Fitting a nanobody to a pyridoxamine 5'-phosphate oxidase family protein

How does a binder cover an oily surface without stranding the polar groups around it? That is the problem at this site on a pyridoxamine 5'-phosphate oxidase family protein from Nitrososphaerota. Leucine-rich helices sit beside strands and loops whose backbone needs hydrogen bonds, with charged side chains nearby.

The target sequence is: MIQYLIDSDIPIRLACLSTSDWPAVVSLWYVYRGEKFYCATQNTAKIVKYLRCSPKCGFEIAGDRFPYRGIRGYGKASILKDKGEDILRLLVQKYFKGKETSRLYKLLLSEKHLQDEVAIEVAPVSMFEWDYKERMSDSV

The starting nanobody is: QVQLVESGGGLVQAGGSLRLSCAASGSISSLSDVGWYRQAPGKQRELVAAILRYASSAYADSVKGRFTLSRDNAKNTVYLQMNSLKPEDTAVYYCNVDDEEDYWGQGTQVTVSS

Co-folded model of the target and the binder:
């Protein structure tokens, strides 16, 4: 289950608390390593501000096509200023396979972009797999 | 088929601001990478700013800190806010959507006078 998600281009959805206490949801590219999820984004992104103020978050990785299945859970986020470039390079390798020569790929790895990139580390506290396929199959 | 229509170009004094819009026909914003390109006379078209699906926005070094890209999925529209404009920003600006196919707008002229 987890391995097929790790090898896919499906994003992680992070749920977190905004600075005005509303639930916010963001879809991000991710890599899974060392039993943690890693995303990368610009230090000025709203999600970074939110997670610095309130590190508890929910997450889901699930495709949007039948059969519906995925991983759901919650955990704690940390903002890693010194890991942004390293994580972004892993994300580009995962999500830009076959497009490595694109102008967009080169822009993501530009000096000014890399200088402001930070990593979001999500350490799961609770995580489980779900699979709607068997319920859908039984209803026929 | 997606059609892209740029607007918001014009003549502005150095140090001024413009907001470019790119309206898309059809709903592809959740699956697409969106970029703004520019082409000055006699130069190659260059990527200026991009919003990548599920990643942060990226900017060319020459505009980072001055230009801001944003998306309104409800309106199927992408915006490029251009502040602190310089004469070297003078160009035709093109919106690009990379989905199943590569879509381009017709371009909008931005002219920055000194």
């Amino acid at each position: 289950m987890i391995q097929y998600l790790i090898d896919s281009d499906i994003p992680i959805r992070l749920a977190c608390l905004s600075t005005s206490d509303w639930p916010a949801v963001v879809s991000l590219w991710y890599v899974y390593r060392g039993e943690k999820f890693y995303c990368a984004t610009q230090n000025t992104a709203k999600i970074v501000k939110y997670l610095r103020c309130s590190p508890k978050c929910g997450f889901e990785i699930a495709g949007d096509r039948f059969p519906y299945r995925g991983i759901r859970g919650y955990g704690k986020a940390s903002i890693l200023k010194d890991k942004g470039e390293d994580i972004l390079r892993l994300l580009v390798q995962k999500y830009f396979k076959g497009k490595e020569t694109s102008r967009l790929y080169k822009l993501l790895l530009s000096e000014k972009h890399l200088q402001d990139e930070v990593a979001i580390e999500v350490a799961p506290v609770s995580m489980f797999e779900w699979d709607y396929k068997e319920r859908m199959s039984d209803s026929v | 088929q997606v059609q892209l229509v740029e607007s918001g170009g014009g003549l502005v004094q150095a140090g001024g601001s413009l907001r470019l819009s790119c309206a898309a026909s059809g709903s592809i914003s959740s699956l697409s990478d969106v970029g703004w390109y520019r082409q000055a006379p006699g130069k190659q078209r260059e990527l200026v700013a991009a919003i990548l699906r599920y990643a942060s926005s990226a900017y060319a070094d020459s505009v980072k800190g001055r230009f801001t890209l944003s998306r309104d999925n409800a309106k199927n529209t992408v915006y490029l806010q251009m502040n602190s404009l310089k004469p070297e920003d003078t160009a035709v600006y093109y919106c690009n959507v990379d989905d199943e196919e590569d879509y381009w707008g017709q371009g909008t002229q931005v002219t920055v006078s000194s």

Numbering runs sequentially along each chain, with no antibody scheme. Every structure and binding outcome here is computed, and none is measured.

The starting model meets the target through its CDR2 loop and nearby framework. Framework Leu47 rests against target Arg103, Leu104 and Leu107, while binder Lys64 forms a salt bridge with target Asp116. Each design changes the current lead, initially this starting nanobody, and is compared with it.

Q: What does R53L do in CDR2, where the binder's Arg53 makes a backbone hydrogen bond to target Trp29?

A: It is predicted to impair binding, and the complex cannot be modelled reliably. Leucine has the same backbone, so that bond does not explain the result. A polar side chain may suit this spot better.

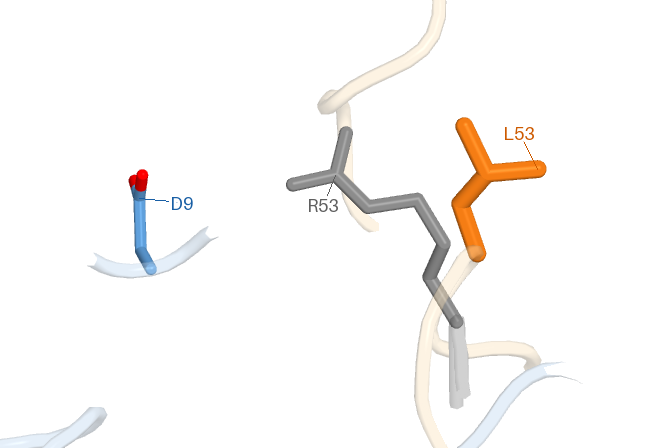
R53L near target Asp9, with the old side chain in gray, the new one in orange and target residues in blue. These views use one predicted model apiece and draw its polar contacts as dashes; the text follows the consensus of the predictions, so the two can differ.

Q: Next door, Tyr54 lies against target Pro11, Ser27, Leu28 and Trp29 and shares a backbone hydrogen bond with Trp29. What happens with Y54G?

A: Predicted affinity falls, and no dependable binding position emerges. Glycine removes the ring and adds flexibility, which probably costs both packing and backbone alignment.

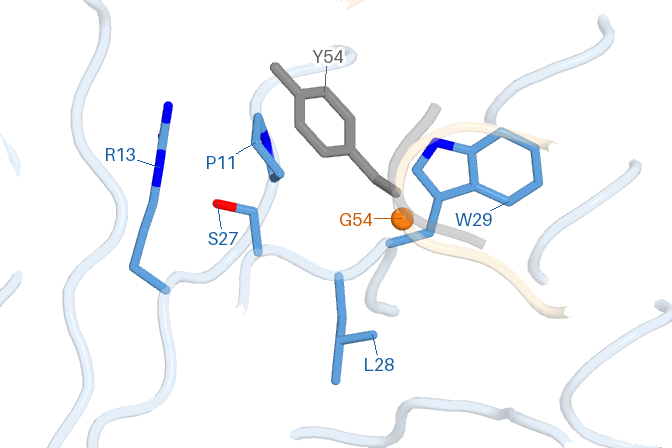
Y54G laid onto the earlier design's pose, with target Pro11, Arg13, Ser27, Leu28 and Trp29.

Q: The binder's Ala55, also in CDR2, touches only target Trp29. How does A55F fare?

A: The change is computed to be unfavorable, with the nanobody's placement left uncertain. The loop may struggle to seat a rigid ring in this sequence, though there are no reliable contacts to confirm that.

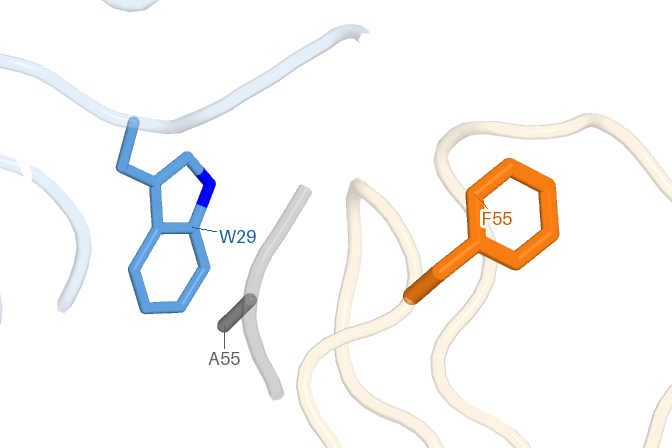
A55F laid onto the earlier design's pose, beside target Trp29.

Q: Tyr59, at the end of CDR2, only brushes target Leu107 and Ser110. What comes of removing its hydroxyl with Y59F?

A: Predicted affinity rises, and this design becomes the current lead. Phe59 makes the same glancing contacts, while binder Ser56 loses its packing against target Thr41. These contacts do not explain the gain, although a hydroxyl can be costly if it is partly buried without a partner.

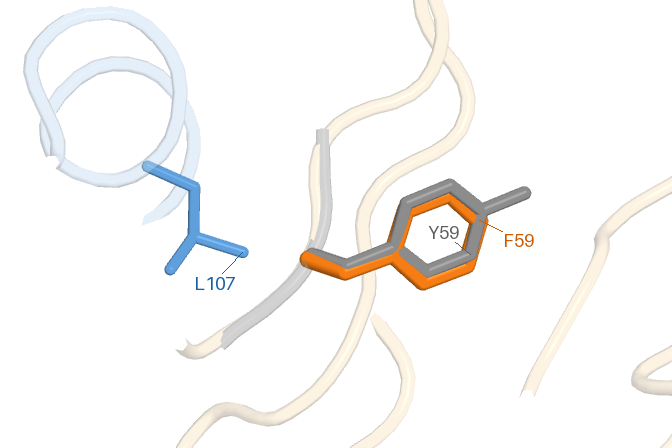
Y59F beside target Leu107.

Q: With Phe59 in place, what does A55L make of the alanine that touches target Trp29?

A: It is predicted to improve binding and is carried forward. Leu55 keeps Trp29 and reaches target Leu88, Phe96 and Leu108, and binder Ser56 regains its contact with Thr41. The longer side chain appears to enter a hydrophobic pocket that alanine leaves open in this design.

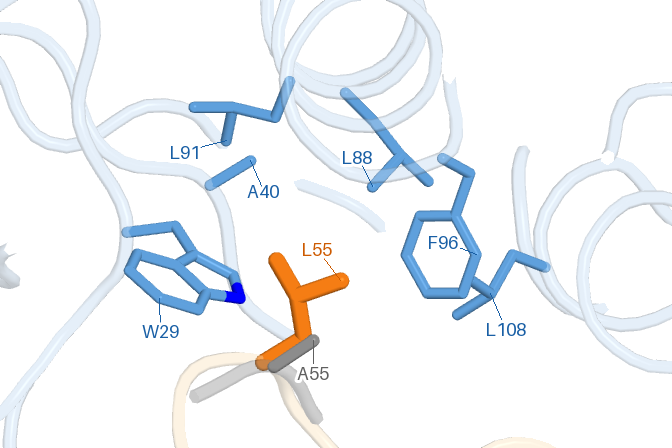
A55L among target Trp29, Ala40, Leu88, Leu91, Phe96 and Leu108.

Q: Y54M puts a flexible chain where the tyrosine ring meets target Pro11 and Ser27 through Trp29. What is the effect?

A: Predicted affinity falls sharply. Met54 keeps the same neighbors and the backbone bond, and binder Lys64 picks up target His113. However, Leu55 loses target Leu88, and Ser56 loses hydrogen bonds to target Thr41 and Gln42. The ring may help position the rest of the loop.

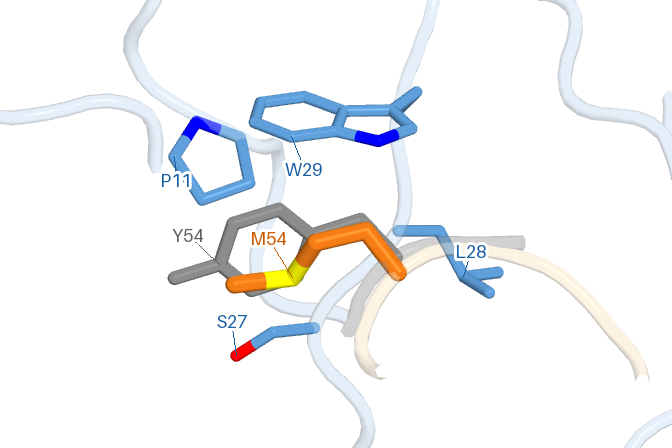
Y54M with target Pro11, Ser27, Leu28 and Trp29.

Q: Ala58 in CDR2 sits against target Leu107 and His113. How does the extra bulk of A58V play out?

A: This change is computed to be unfavorable, so alanine stays. Val58 keeps both neighbors and adds target Leu108. An added contact need not mean a better fit, and valine's branch may crowd a space suited to a methyl group.

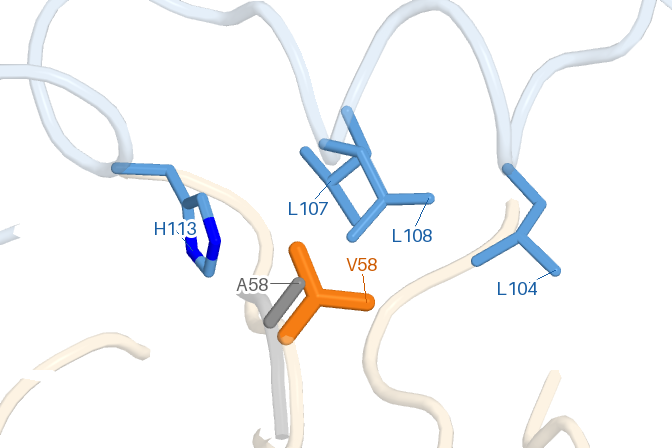
A58V with target Leu104, Leu107, Leu108 and His113.

Q: What about S57Y, at a CDR2 serine that just grazes target Gln42 and His113?

A: It is predicted to impair binding severely, and the model gives no trustworthy arrangement of the pair. Light contact does not guarantee spare room. Tyrosine may be too large here, or may disturb the loop's shape.

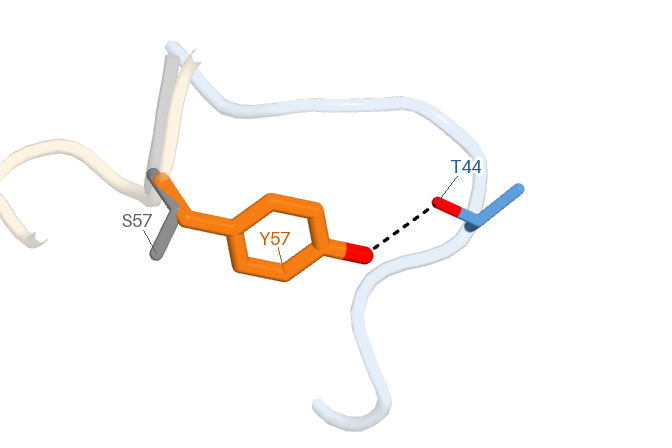
S57Y near target Thr44.

Q: The current lead carries Y59F/A55L, and its Tyr54 still lies along target Pro11, Ser27, Leu28 and Trp29. What does Y54G do in this setting?

A: Predicted affinity falls steeply. Gly54 holds no consistent contact with the target, while binder Tyr37 gains a hydrogen bond to target Arg103 and binder Arg53 leans on Trp29. The nanobody seems to shift without the ring, and the new contacts do not compensate.

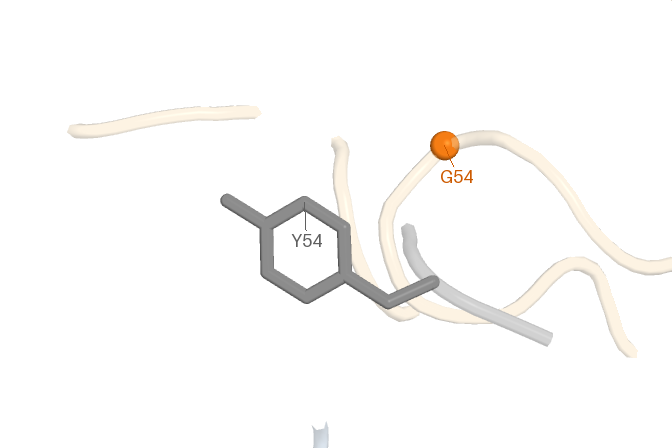
Y54G with the old binder laid onto the new pose, where no target residue is close enough to be drawn.

Q: Y54A leaves a methyl group in place of the ring that covers target Pro11 and Ser27 through Trp29. How does that compare with the current lead?

A: It is computed to be strongly unfavorable, and no reliable complex results. Alanine is less flexible than glycine, so a loose backbone is unlikely to be the whole story at this position. The missing ring is the common factor.

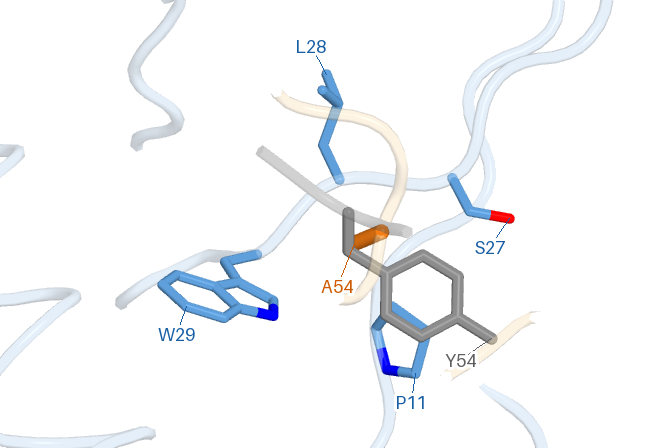
Y54A with target Pro11, Ser27, Leu28 and Trp29.

Q: In the current lead, CDR2 residue Leu52 contacts target Leu104 and Leu108. What follows from moving its branch point with L52I?

A: Binding is predicted to improve, making Y59F/A55L/L52I the current lead. Ile52 keeps both leucines and adds target Phe96. Binder Asp33 now meets Leu104, and Leu55 gains a backbone hydrogen bond to target Thr41, while Ser56 gives up its Thr41 contacts and its bond to Gln42. Since the two side chains are isomers, shape is the likely cause.

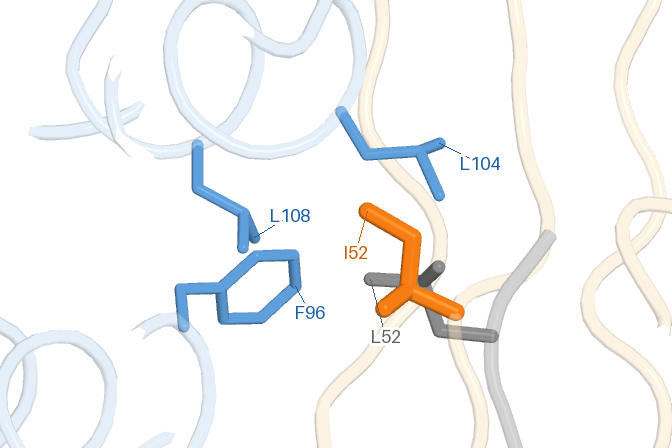
L52I with target Phe96, Leu104 and Leu108.

Q: Ala50, at the start of CDR2, makes only faint contact with target Leu104 and Leu107. What does A50G do?

A: Predicted affinity falls. Gly50 is similarly peripheral, but contacts shift around it. Binder Ser56 gains target Gln42, Ala58 gains Leu108, and Asp61 moves away from the like-charged Glu111. Against that, the Asp33 contact with Leu104 and the Leu55 bond to Thr41 disappear. The methyl group may help brace the loop.

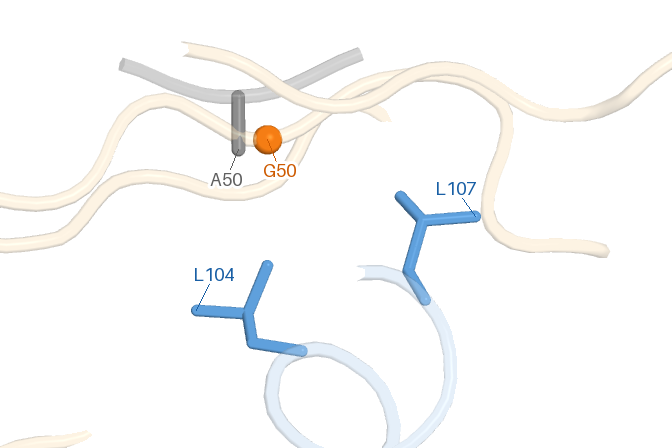
A50G near target Leu104 and Leu107.

Q: Asp33 in CDR1 rests against target Leu104. How does D33Y, trading a charge for a ring, turn out?

A: The swap is computed to be unfavorable. Tyr33 touches the same leucine and finds no new partner, while the backbone bond from binder Leu55 to target Thr41 is lost. The ring may nudge CDR2 out of its preferred position.

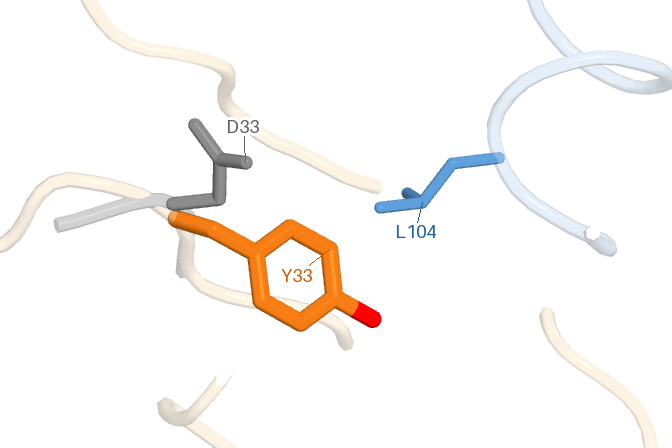
D33Y beside target Leu104.

Q: Leu55 now contacts target Trp29, Leu91 and Leu108, and its backbone bonds to Thr41. What is the result of L55F?

A: Predicted affinity is essentially unchanged, and leucine stays. Phe55 adds target Leu88, Val92, Tyr95 and Phe96, and binder Lys64 gains His113, but the Thr41 bond goes. Broader packing may offset that loss. The ring is tolerated here, unlike in the starting nanobody, which suggests that the surrounding sequence matters.

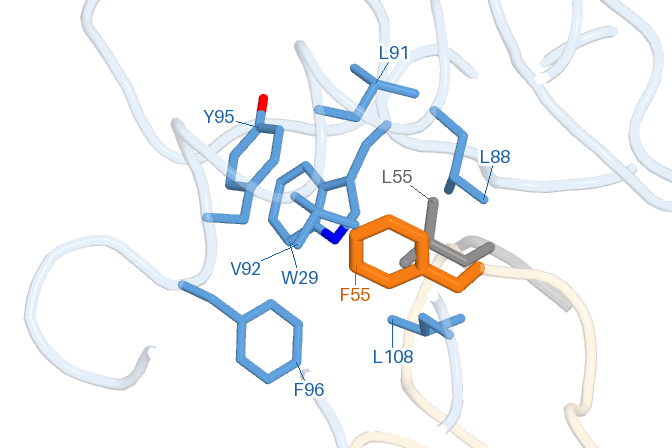
L55F among target Trp29, Leu88, Leu91, Val92, Tyr95, Phe96 and Leu108.

Q: Y54R brings a long, charged side chain to the spot where tyrosine meets target Pro11, Ser27, Leu28 and Trp29. What happens?

A: Binding is predicted to be greatly impaired, with no convincing placement on the target. Length evidently cannot stand in for the ring, and a charge probably sits poorly on this largely nonpolar patch.

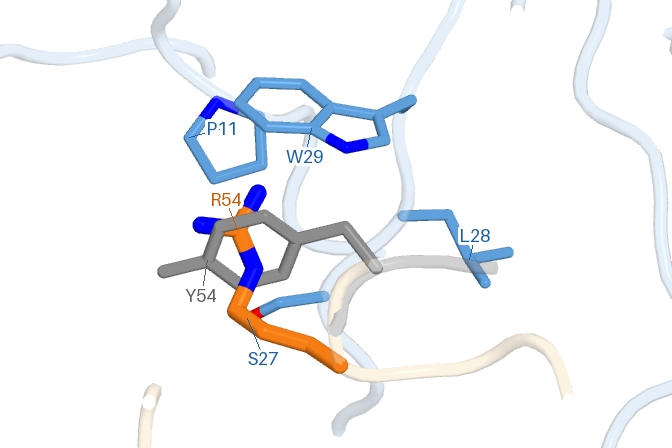
Y54R laid onto the earlier design's pose, with target Pro11, Ser27, Leu28 and Trp29.

Q: Phe59 skims target Leu107 and Ser110. How does F59M, another hydrophobic side chain, perform?

A: Predicted affinity drops substantially. Met59 skims only Leu107, and binder Asp61 loses its hydrogen bonds with target Lys112, along with its proximity to Glu111. The ring may support the neighboring framework more than it engages the target directly.

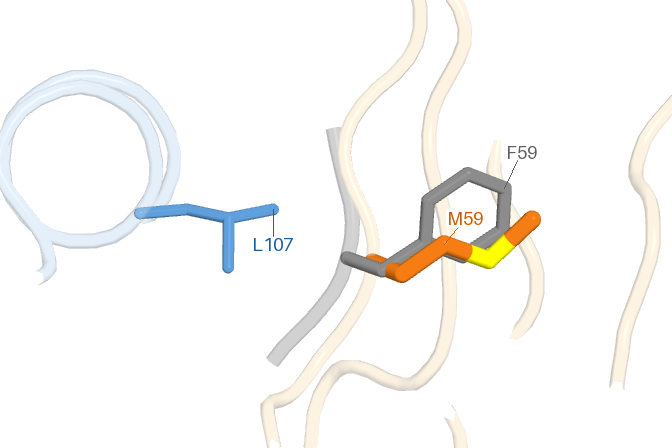
F59M beside target Leu107.

Q: What does L55A do to the current lead, where the leucine touches target Trp29, Leu91 and Leu108 and its backbone bonds to Thr41?

A: Computed binding is about level, so the current lead keeps Leu55. Ala55 touches only Trp29, but binder Ala50 settles against target Leu104 and Ala58 against Leu108. With Ile52 present, packing elsewhere seems to compensate, so leucine's earlier advantage appears to depend on context.

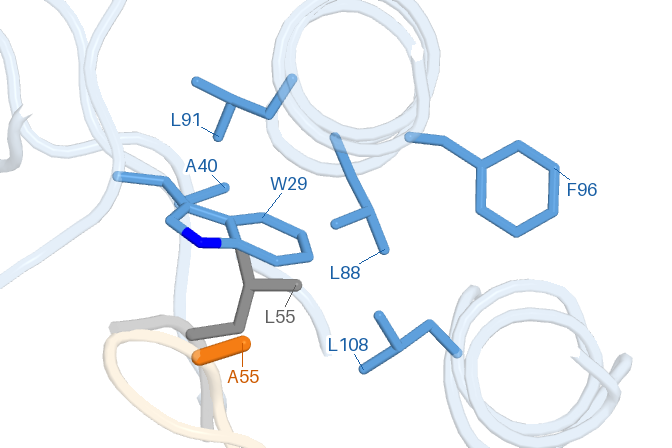
L55A among target Trp29, Ala40, Leu88, Leu91, Phe96 and Leu108.

Q: F59S places a small polar residue where phenylalanine brushes target Leu107 and Ser110. What is the outcome?

A: It is predicted to impair binding and is not kept. Ser59 has the same light contacts, and binder Ser56 regains target Thr41. The contacts offer no clear explanation, though the result again fits a supporting role for the ring.

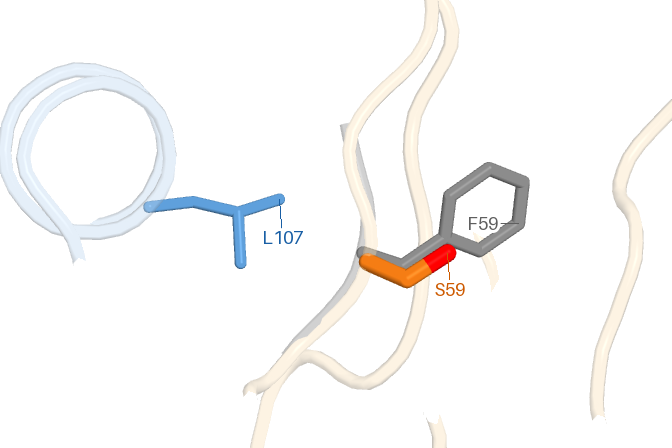
F59S beside target Leu107.

The best design overall carries L52I/A55L/Y59F. Its predicted binding is far better than that of the starting nanobody, and its interface is modelled with confidence.

Its sequence is: QVQLVESGGGLVQAGGSLRLSCAASGSISSLSDVGWYRQAPGKQRELVAAIIRYLSSAFADSVKGRFTLSRDNAKNTVYLQMNSLKPEDTAVYYCNVDDEEDYWGQGTQVTVSS

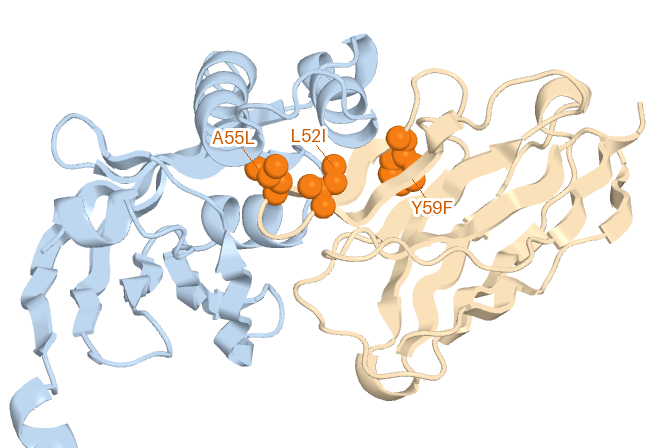
The whole final complex, with the target in pale blue, the binder in pale orange and the side chains that differ from the start as orange spheres.

So what does this target want? The predictions most clearly favor tyrosine at binder position 54, lying over target Pro11 and Ser27 through Trp29, with the backbones of Arg53 and Tyr54 bonded to Trp29. Glycine, alanine, methionine and arginine all lower predicted affinity at 54, as does leucine at 53.

Against target Phe96, Leu104 and Leu108, the predictions favor isoleucine at binder position 52. Leucine suits 55, although alanine and phenylalanine do about as well once Ile52 is present. Phenylalanine is preferred at 59 despite its slight contact with the target. The framework completes the modelled interface, with Tyr37 and Leu47 against target Arg103, Asp61 bonded to Lys112, and Lys64 paired with Asp116, though none of these was varied.

Elsewhere, the predictions favor the small residues already present: Asp33, Ala50, Ser57 and Ala58. They argue against tyrosine at 33 or 57, valine at 58 and glycine at 50, and against assuming that more hydrophobic contact means a better fit.